# Antibody Fv designs against an integrase DNA-binding domain-containing protein

Target, an integrase DNA-binding domain-containing protein from Pseudomonadota (residues unprefixed): MALTDTAIKQAKPASKPYTFTDGDGLSLQVPTTGSKRWHFRFYWHDKQLRISLGIYPNVSLKEASQRREAARALVADNIDPRSRRQQYA

Starting Fv (heavy chain H: and light chain L:, each numbered sequentially): VH: QVQLVQSGAEVKKPGASVKVSCKASGYNFDAYSLNWVRQAPRQGLEWMGMILVYFDTIRYAQKFKDRVTMTRDTSTSTVYMELSSLRSEDTAVYYCARVRYYGNRPSAIDYWGQGTLVTVSS VL: DIVMTQTPLSLSVTPGQPASISCRSSESLVDSKGNTFLYWYLHKPGQPPQLLIYLASNRASGVPDRFSGSGSGTDFTLKISRVEAEDVGVYYCMQSLEFPYTFGGGTKVEIK

Predicted starting complex, target first:
Amino acid sequence: MALTDTAIKQAKPASKPYTFTDGDGLSLQVPTTGSKRWHFRFYWHDKQLRISLGIYPNVSLKEASQRREAARALVADNIDPRSRRQQYA
Amino acid sequence: QVQLVQSGAEVKKPGASVKVSCKASGYNFDAYSLNWVRQAPRQGLEWMGMILVYFDTIRYAQKFKDRVTMTRDTSTSTVYMELSSLRSEDTAVYYCARVRYYGNRPSAIDYWGQGTLVTVSS
Amino acid sequence: DIVMTQTPLSLSVTPGQPASISCRSSESLVDSKGNTFLYWYLHKPGQPPQLLIYLASNRASGVPDRFSGSGSGTDFTLKISRVEAEDVGVYYCMQSLEFPYTFGGGTKVEIK
């Protein structure tokens, strides 16, 4: 089920943090306080891991989706998306 | 409104280096990746490599890996491509170009810079 | 590397007539999910290349509907139903299935 910009904009804090899922490992966490945060969940050497893809609204749904796809491409190439300045041919 | 503005033309001697800049505007700079593609006279288009700006991850074409360096400066929304040990066959127009992703793959190149002519001559 | 072969090398077309350009890849461009990573670009003199068709058959934003892409696997076609003066340039196919990205050798389209 795809997220929309309207649904994200209208999302309000609740008594506990909650999460919208957009598929392929992308989610938006709505904390009890503070900014909504994009996450990417993936499997790496039999472990499930999660990285941040930025903060809403500085990072829009469209931009977070592009970052998700780029991170998925790194995982598909057996490159850890947590690593910086990694170089390969 | 997306714009990729490249630095101006350069004339270099064999053995020198060149550093071409590409300043992005009209979109969130680190939301997309950038490629470098060149075209030598009377030749087709040749992919040189890609930088995933958000992840600061670089993939070079094997042909160039020992001579090319791609970097980014997020504070100025600029990427750089430096090509060293220049030869006459490196004479080409060098383009930076924005990449979209689709289904966990880098996909279409949707916006191109205006190109930077680099001439390598004795 | 995936080799991309374009034919013909050039076309001279009477205005208003159709044109057809062929691209063949040395390997299938279809991924495990059934997507075809084939693109068409137009490179006009004095301008950067512009995207015409993405994922084999989808027109990019702002591209007239006289342009259409078709094909699958290793054989692809770009068709221009009615060639106009503004369509002059060199057309390239490109694959993004695997690195390095590779382009066809180009097809120059001119008006008679």

All structures and outcomes here are computed, not measured: each complex is predicted and then assessed at its interface.

## 1. H:D30M

Q: What does H:D30M do in CDR-H1?

A: It makes a poorer predicted binder, so the start remains the baseline. H:D30 forms a salt bridge with target R67, which neutral methionine cannot do, and the model finds no reliable placement for the design. The charge pair probably helps position the loop.

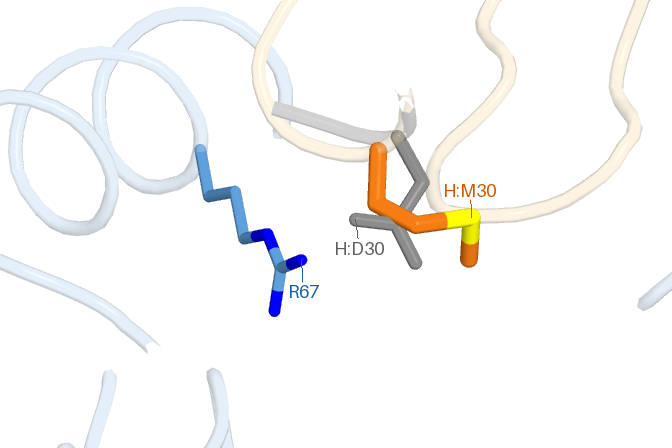
H:D30M overlaid on the baseline pose near target R67, with the old side chain gray, the new one orange and target residues blue. In every panel, a dashed line is a polar contact in that particular model; the text follows the consensus of the predictions, so the two can differ.

## 2. H:F55L + H:Y101T

Q: How does H:F55L + H:Y101T, in CDR-H2 and CDR-H3, fare?

A: By the model, it is less likely to bind and is dropped. H:F55 rests against target A70, A71, L74 and P81. H:Y101 covers E69, A70 and A73, and its backbone hydrogen-bonds to Q66. With both rings replaced by smaller groups, docking becomes uncertain, though neither edit can be blamed alone.

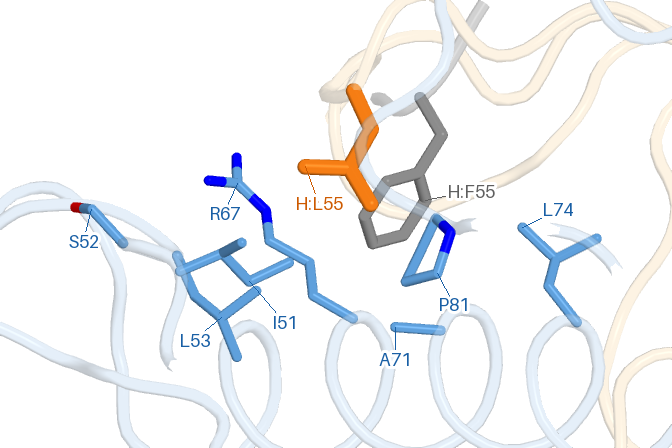
H:F55L with target I51, A71, L74 and P81.

## 3. H:F55Y

Q: What if H:F55Y adds a hydroxyl to the ring?

A: Predicted binding is poorer, and phenylalanine stays. Its contacts with target A70, A71, L74 and P81 give way to an unresolved arrangement. That nonpolar patch may offer a buried hydroxyl no hydrogen-bond partner.

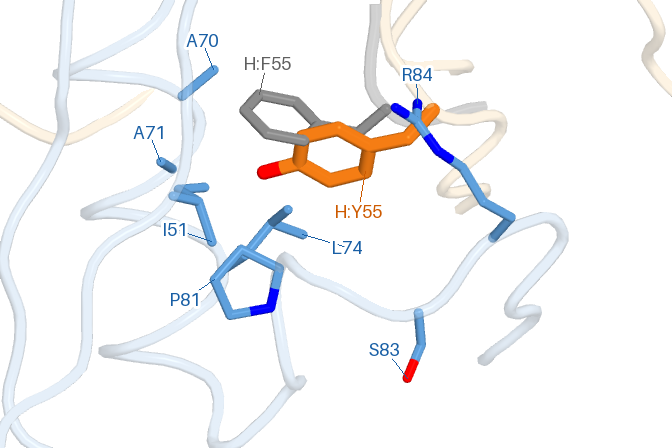
H:F55Y overlaid on the baseline pose among target A70, A71, L74 and P81.

## 4. H:L52P

Q: What follows from H:L52P in CDR-H2?

A: The model rates binding less likely, and the edit is discarded. H:L52 leans on target L74, whereas the proline design has no dependable fit. Proline may both remove that hydrophobic contact and distort the backbone leading to H:F55.

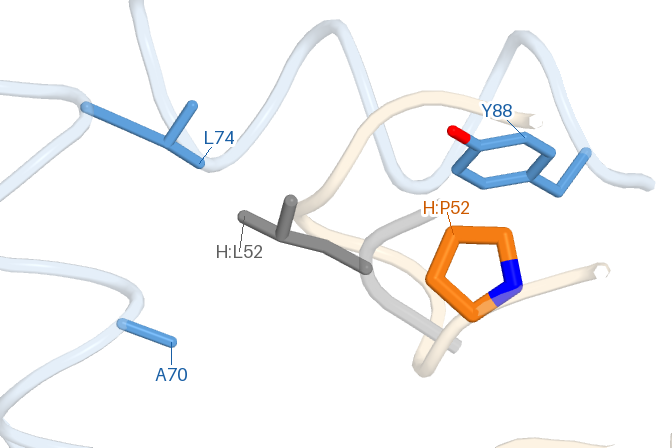
H:L52P with target A70, L74 and Y88.

## 5. H:R105L

Q: How does H:R105L in CDR-H3 compare?

A: It is a poorer predicted binder, leaving the baseline unchanged. H:R105 only grazes target A73, yet the leucine design cannot be placed with confidence. So slight a contact does not explain the result.

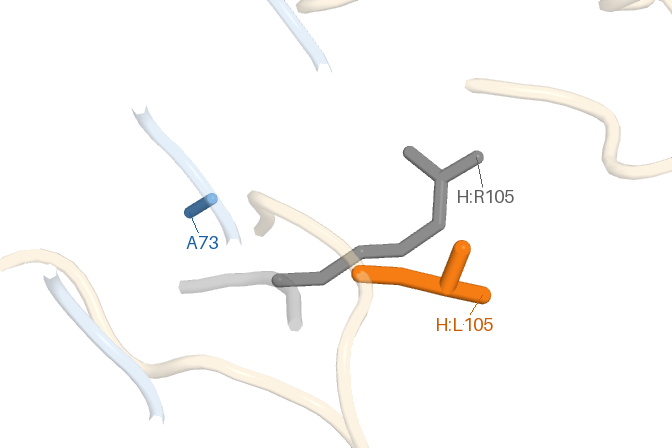
H:R105L beside target A73.

## 6. H:F55D

Q: What happens when H:F55D puts an acid in CDR-H2?

A: Binding becomes less likely, by the model, and the baseline holds. The ring that covers target A70, A71, L74 and P81 is gone, and no clear binding mode emerges. A short carboxylate is probably costly to strip of water against this greasy surface.

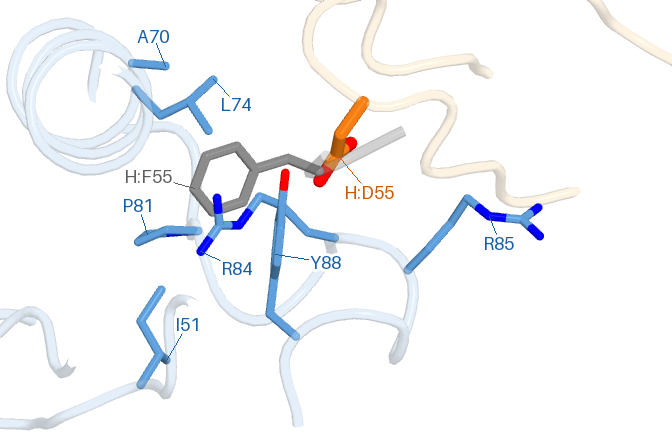
H:F55D with target I51, A70, L74 and P81.

## 7. H:T57L + H:N104Y

Q: What comes of H:T57L + H:N104Y, which enlarges side chains in CDR-H2 and CDR-H3?

A: Predicted binding is about the same, and neither edit is kept. H:L57 retains target L74 and Q86 while trading Y88 for S83 and R84. H:Y104 keeps the E69 and R72 contacts and adds A76. These gains may be offset by losing H:D56's packing against R85 and H:I58's backbone bond to Y88.

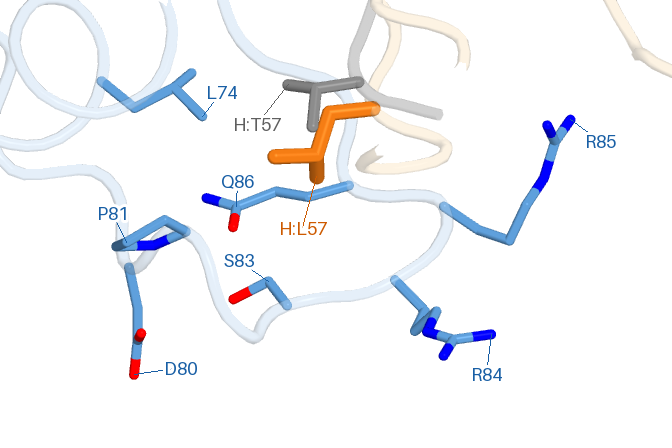
H:T57L with target L74, S83, R84 and Q86.

## 8. H:Y54L + H:N104G

Q: And H:Y54L + H:N104G, which shrinks side chains in those loops?

A: This is a better predicted binder and becomes the baseline. H:L54 still touches target R67 but gives up tyrosine's contacts with S52, L53 and R84. H:G104 loses R72 while keeping the backbone hydrogen bond to E69.

Elsewhere, H:L52 reaches target A70, H:D56 shifts its backbone bond from R85 to Q86, and H:R100 no longer sits near the like-charged K62. Smaller residues may let the loops settle better, but the two edits' contributions are not separated.

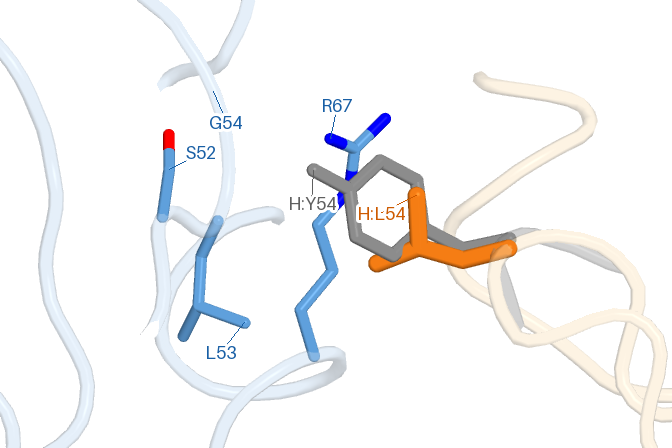
H:Y54L with target S52, L53, G54 and R67.

## 9. H:L54F

Q: What does H:L54F do by returning a ring to this position?

A: The model finds it about as likely to bind, so leucine stays. Phenylalanine keeps target R67 and recovers L53 and the backbone bond to R84. Among other shifts, H:L52 loses A70 and H:F55 loses I51. The exchanges seem to balance, suggesting that a ring is optional here.

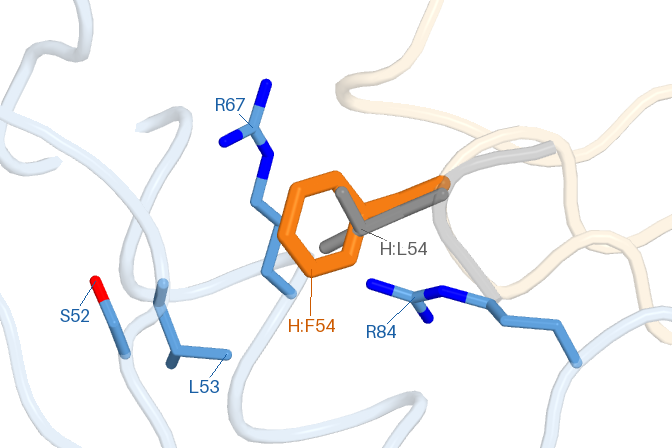
H:L54F with target S52, L53, R67 and R84.

## 10. H:T57I + L:Y101D

Q: How does H:T57I + L:Y101D, in CDR-H2 and CDR-L3, perform?

A: Little changes in predicted binding, and the baseline stands. Isoleucine preserves packing with target L74 and Y88 but lacks threonine's hydrogen bond to Q86, which appears dispensable in this combination. Neither L:Y101 nor L:D101 makes lasting contact with the target.

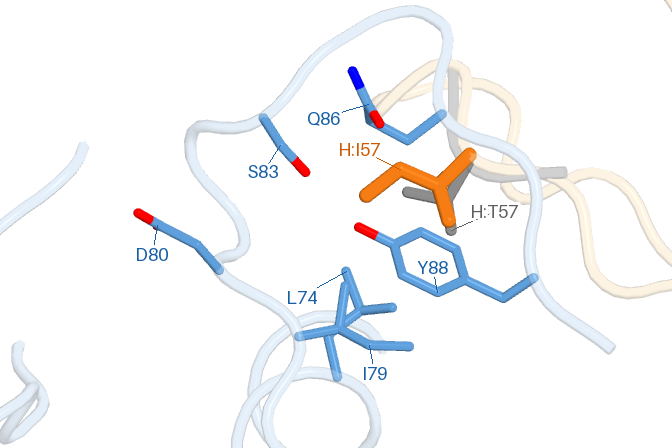
H:T57I with target L74, Q86 and Y88.

## 11. H:V53P

Q: What is the effect of H:V53P in CDR-H2?

A: By the model, the design is more likely to bind, and it is carried forward. Neither residue steadily touches the target, so the effect looks indirect. H:A31 gains packing against target Q66 and R67, and H:N28 switches its hydrogen bond from R67 to Q66. H:F55 loses A70, and H:D56 its backbone bond to Q86. Proline may favor a loop shape that seats the neighboring CDR-H1 better.

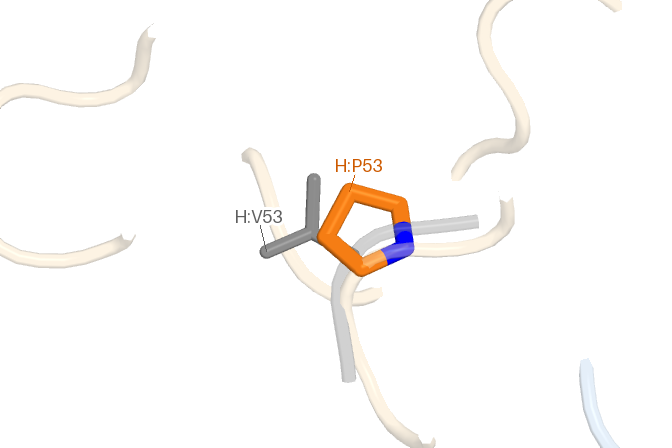
H:V53P, with no target residue close enough to draw.

## 12. H:F55I

Q: How does the branched side chain of H:F55I fare?

A: It gives a far poorer predicted binder and is rejected. In the baseline, H:F55 spans target I51, A71, L74 and P81; with isoleucine, the complex is poorly defined. Hydrophobicity alone seems insufficient without the ring's reach and flat shape.

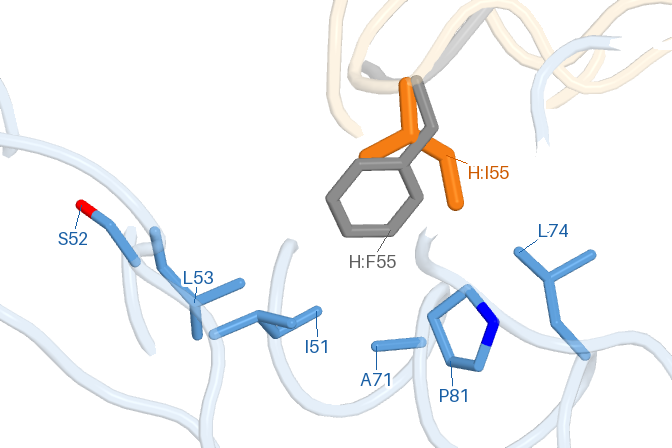
H:F55I overlaid on the baseline pose among target I51, A71, L74 and P81.

## 13. H:R105V

Q: What does H:R105V do in CDR-H3?

A: The model makes binding far less likely, so arginine remains. In this baseline H:R105 forms a salt bridge with target D77. Valine has neither the charge nor the length for it, which plausibly explains why the design fails to dock convincingly.

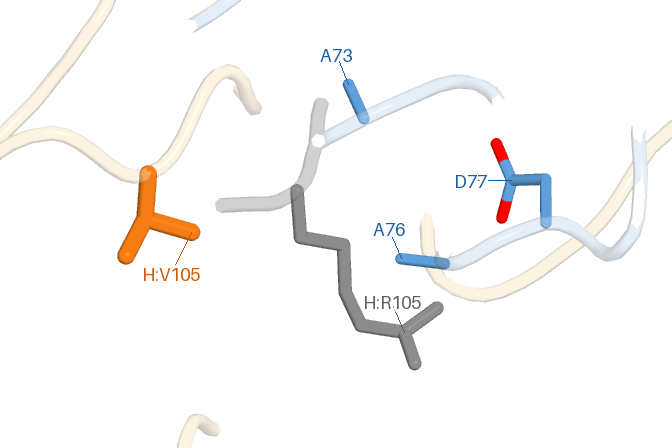
H:R105V overlaid on the baseline pose near target A73, A76 and D77.

## 14. H:R59V

Q: What about the same substitution in CDR-H2, H:R59V?

A: A better predicted binder results and takes over as the baseline. H:R59 lies against target I79, Q87 and Y88, no longer making its original salt bridge with D77. Valine retains only Q87, but L:F99 now meets I79, L:P100 meets A89, and H:Q62 forms a backbone bond with A89. Removing the long side chain may let the light chain and framework approach.

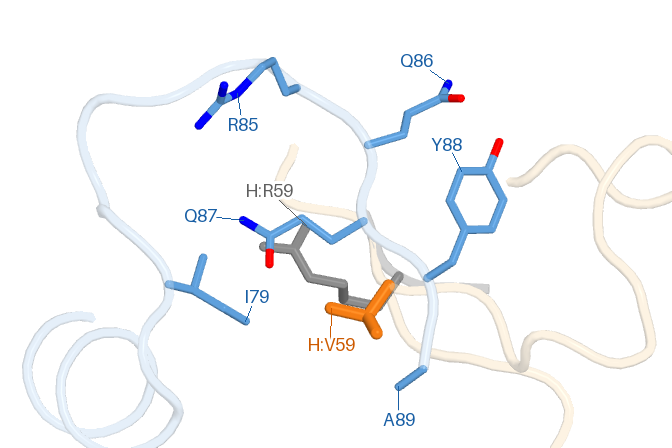
H:R59V with target I79, Q87, Y88 and A89.

## 15. H:Y101F

Q: What happens when H:Y101F removes a hydroxyl from CDR-H3?

A: The design is a comparable predicted binder and is not adopted. Both rings cover target E69, A70 and A73, suggesting that the hydroxyl adds little. H:G103 and H:G104 gain backbone bonds to E69, while H:V59 and H:P106 lose their packing.

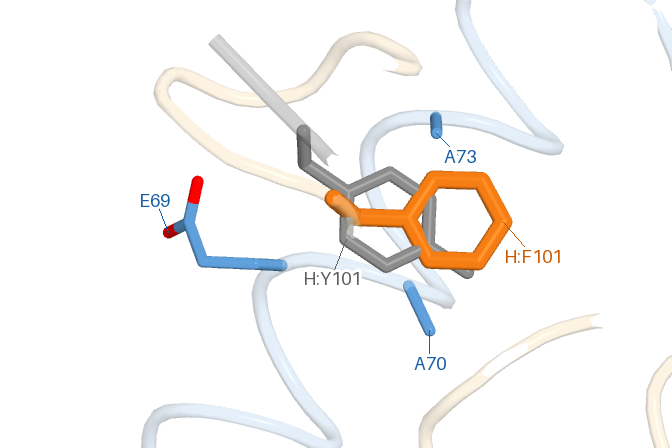
H:Y101F with target E69, A70 and A73.

## 16. L:K33D

Q: What follows the charge reversal L:K33D in CDR-L1?

A: It is far less likely to bind, by the model, and lysine is retained. L:K33 sits near target R72, so an acid might seem a natural partner. However, aspartate makes no stable target contact, and H:V59 gains packing with I79. These contacts do not account for the large drop.

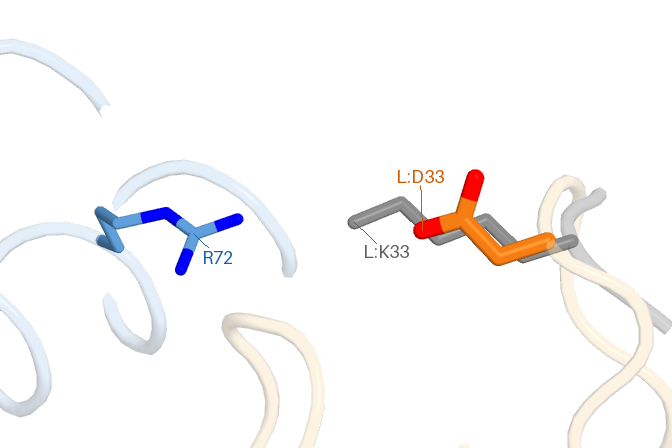
L:K33D with target R72.

## 17. H:F55L + H:R105I

Q: How does H:F55L + H:R105I compare with the baseline?

A: Predicted binding is far poorer, and both edits are dropped. Leucine keeps target I51 and P81 but misses A71 and L74. Isoleucine merely brushes A73, losing arginine's A76 packing and D77 salt bridge. H:P106 and L:F99 also lose D77. Either edit could be responsible, since other single substitutions hurt at both positions.

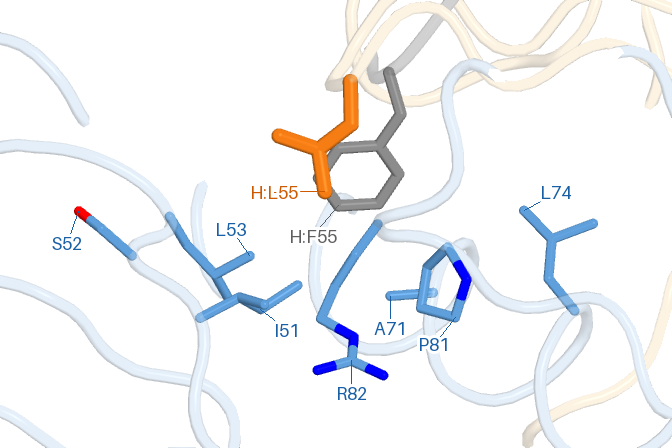
H:F55L with target I51, A71, L74 and P81.

## 18. H:I109L

Q: What does swapping isomers with H:I109L do in CDR-H3?

A: It yields a better predicted binder and is kept. Neither side chain consistently reaches the target, but H:Y32 regains packing against target Q66. Altered packing within the antibody may adjust CDR-H1, though the evidence is indirect.

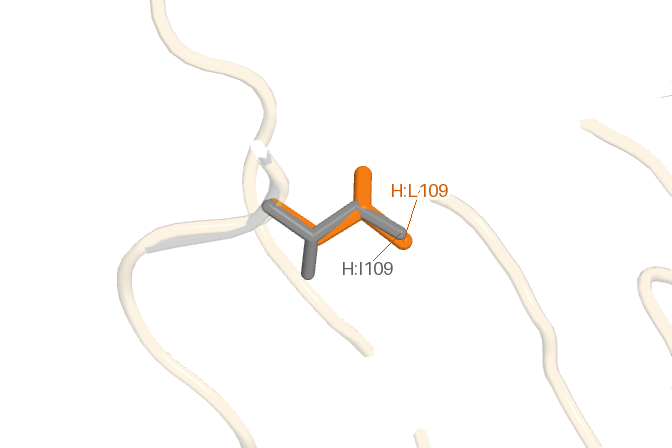
H:I109L, with no target residue near enough to show.

## The resulting design and what the target favors

The best design carries H:V53P + H:Y54L + H:R59V + H:N104G + H:I109L. It is a far better predicted binder than the start, with a confidently modelled interface.

Its sequence: VH: QVQLVQSGAEVKKPGASVKVSCKASGYNFDAYSLNWVRQAPRQGLEWMGMILPLFDTIVYAQKFKDRVTMTRDTSTSTVYMELSSLRSEDTAVYYCARVRYYGGRPSALDYWGQGTLVTVSS VL: DIVMTQTPLSLSVTPGQPASISCRSSESLVDSKGNTFLYWYLHKPGQPPQLLIYLASNRASGVPDRFSGSGSGTDFTLKISRVEAEDVGVYYCMQSLEFPYTFGGGTKVEIK

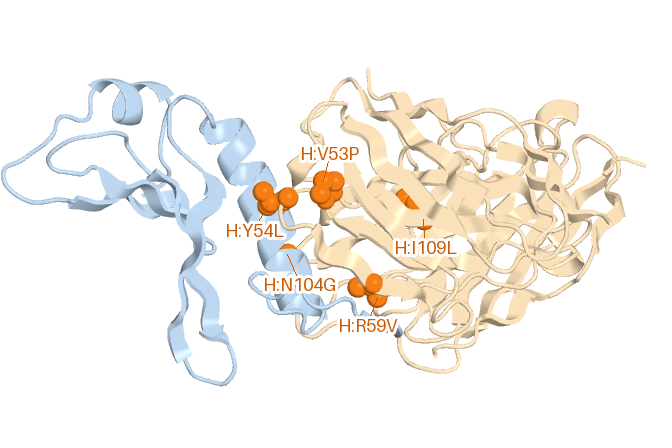
The whole final complex, with the target pale blue, the binder pale orange and side chains that differ from the start as orange spheres.

The predictions favor a nonpolar center, with phenylalanine at H:55 against target I51, A71, L74 and P81, and leucine at H:52 against A70 and L74. Tyrosine or phenylalanine at H:101 covers the helix at E69, A70 and A73. Salt bridges flank this center, from an acid at H:30 to target R67 and from arginine at H:105 to D77.

Around these, the model prefers compact valine at H:59, beside the backbone bonds that H:I58, H:Y60 and H:Q62 make with target Q87 and A89. Leucine or phenylalanine suits H:54 alongside glycine at H:104. Proline at H:53 and leucine at H:109 appear to help indirectly.

The predictions argue against aliphatic or polar replacements for H:F55, proline at H:52, hydrophobic replacements for H:D30 or H:R105, and aspartate at L:33, despite the nearby positive charge of target R72.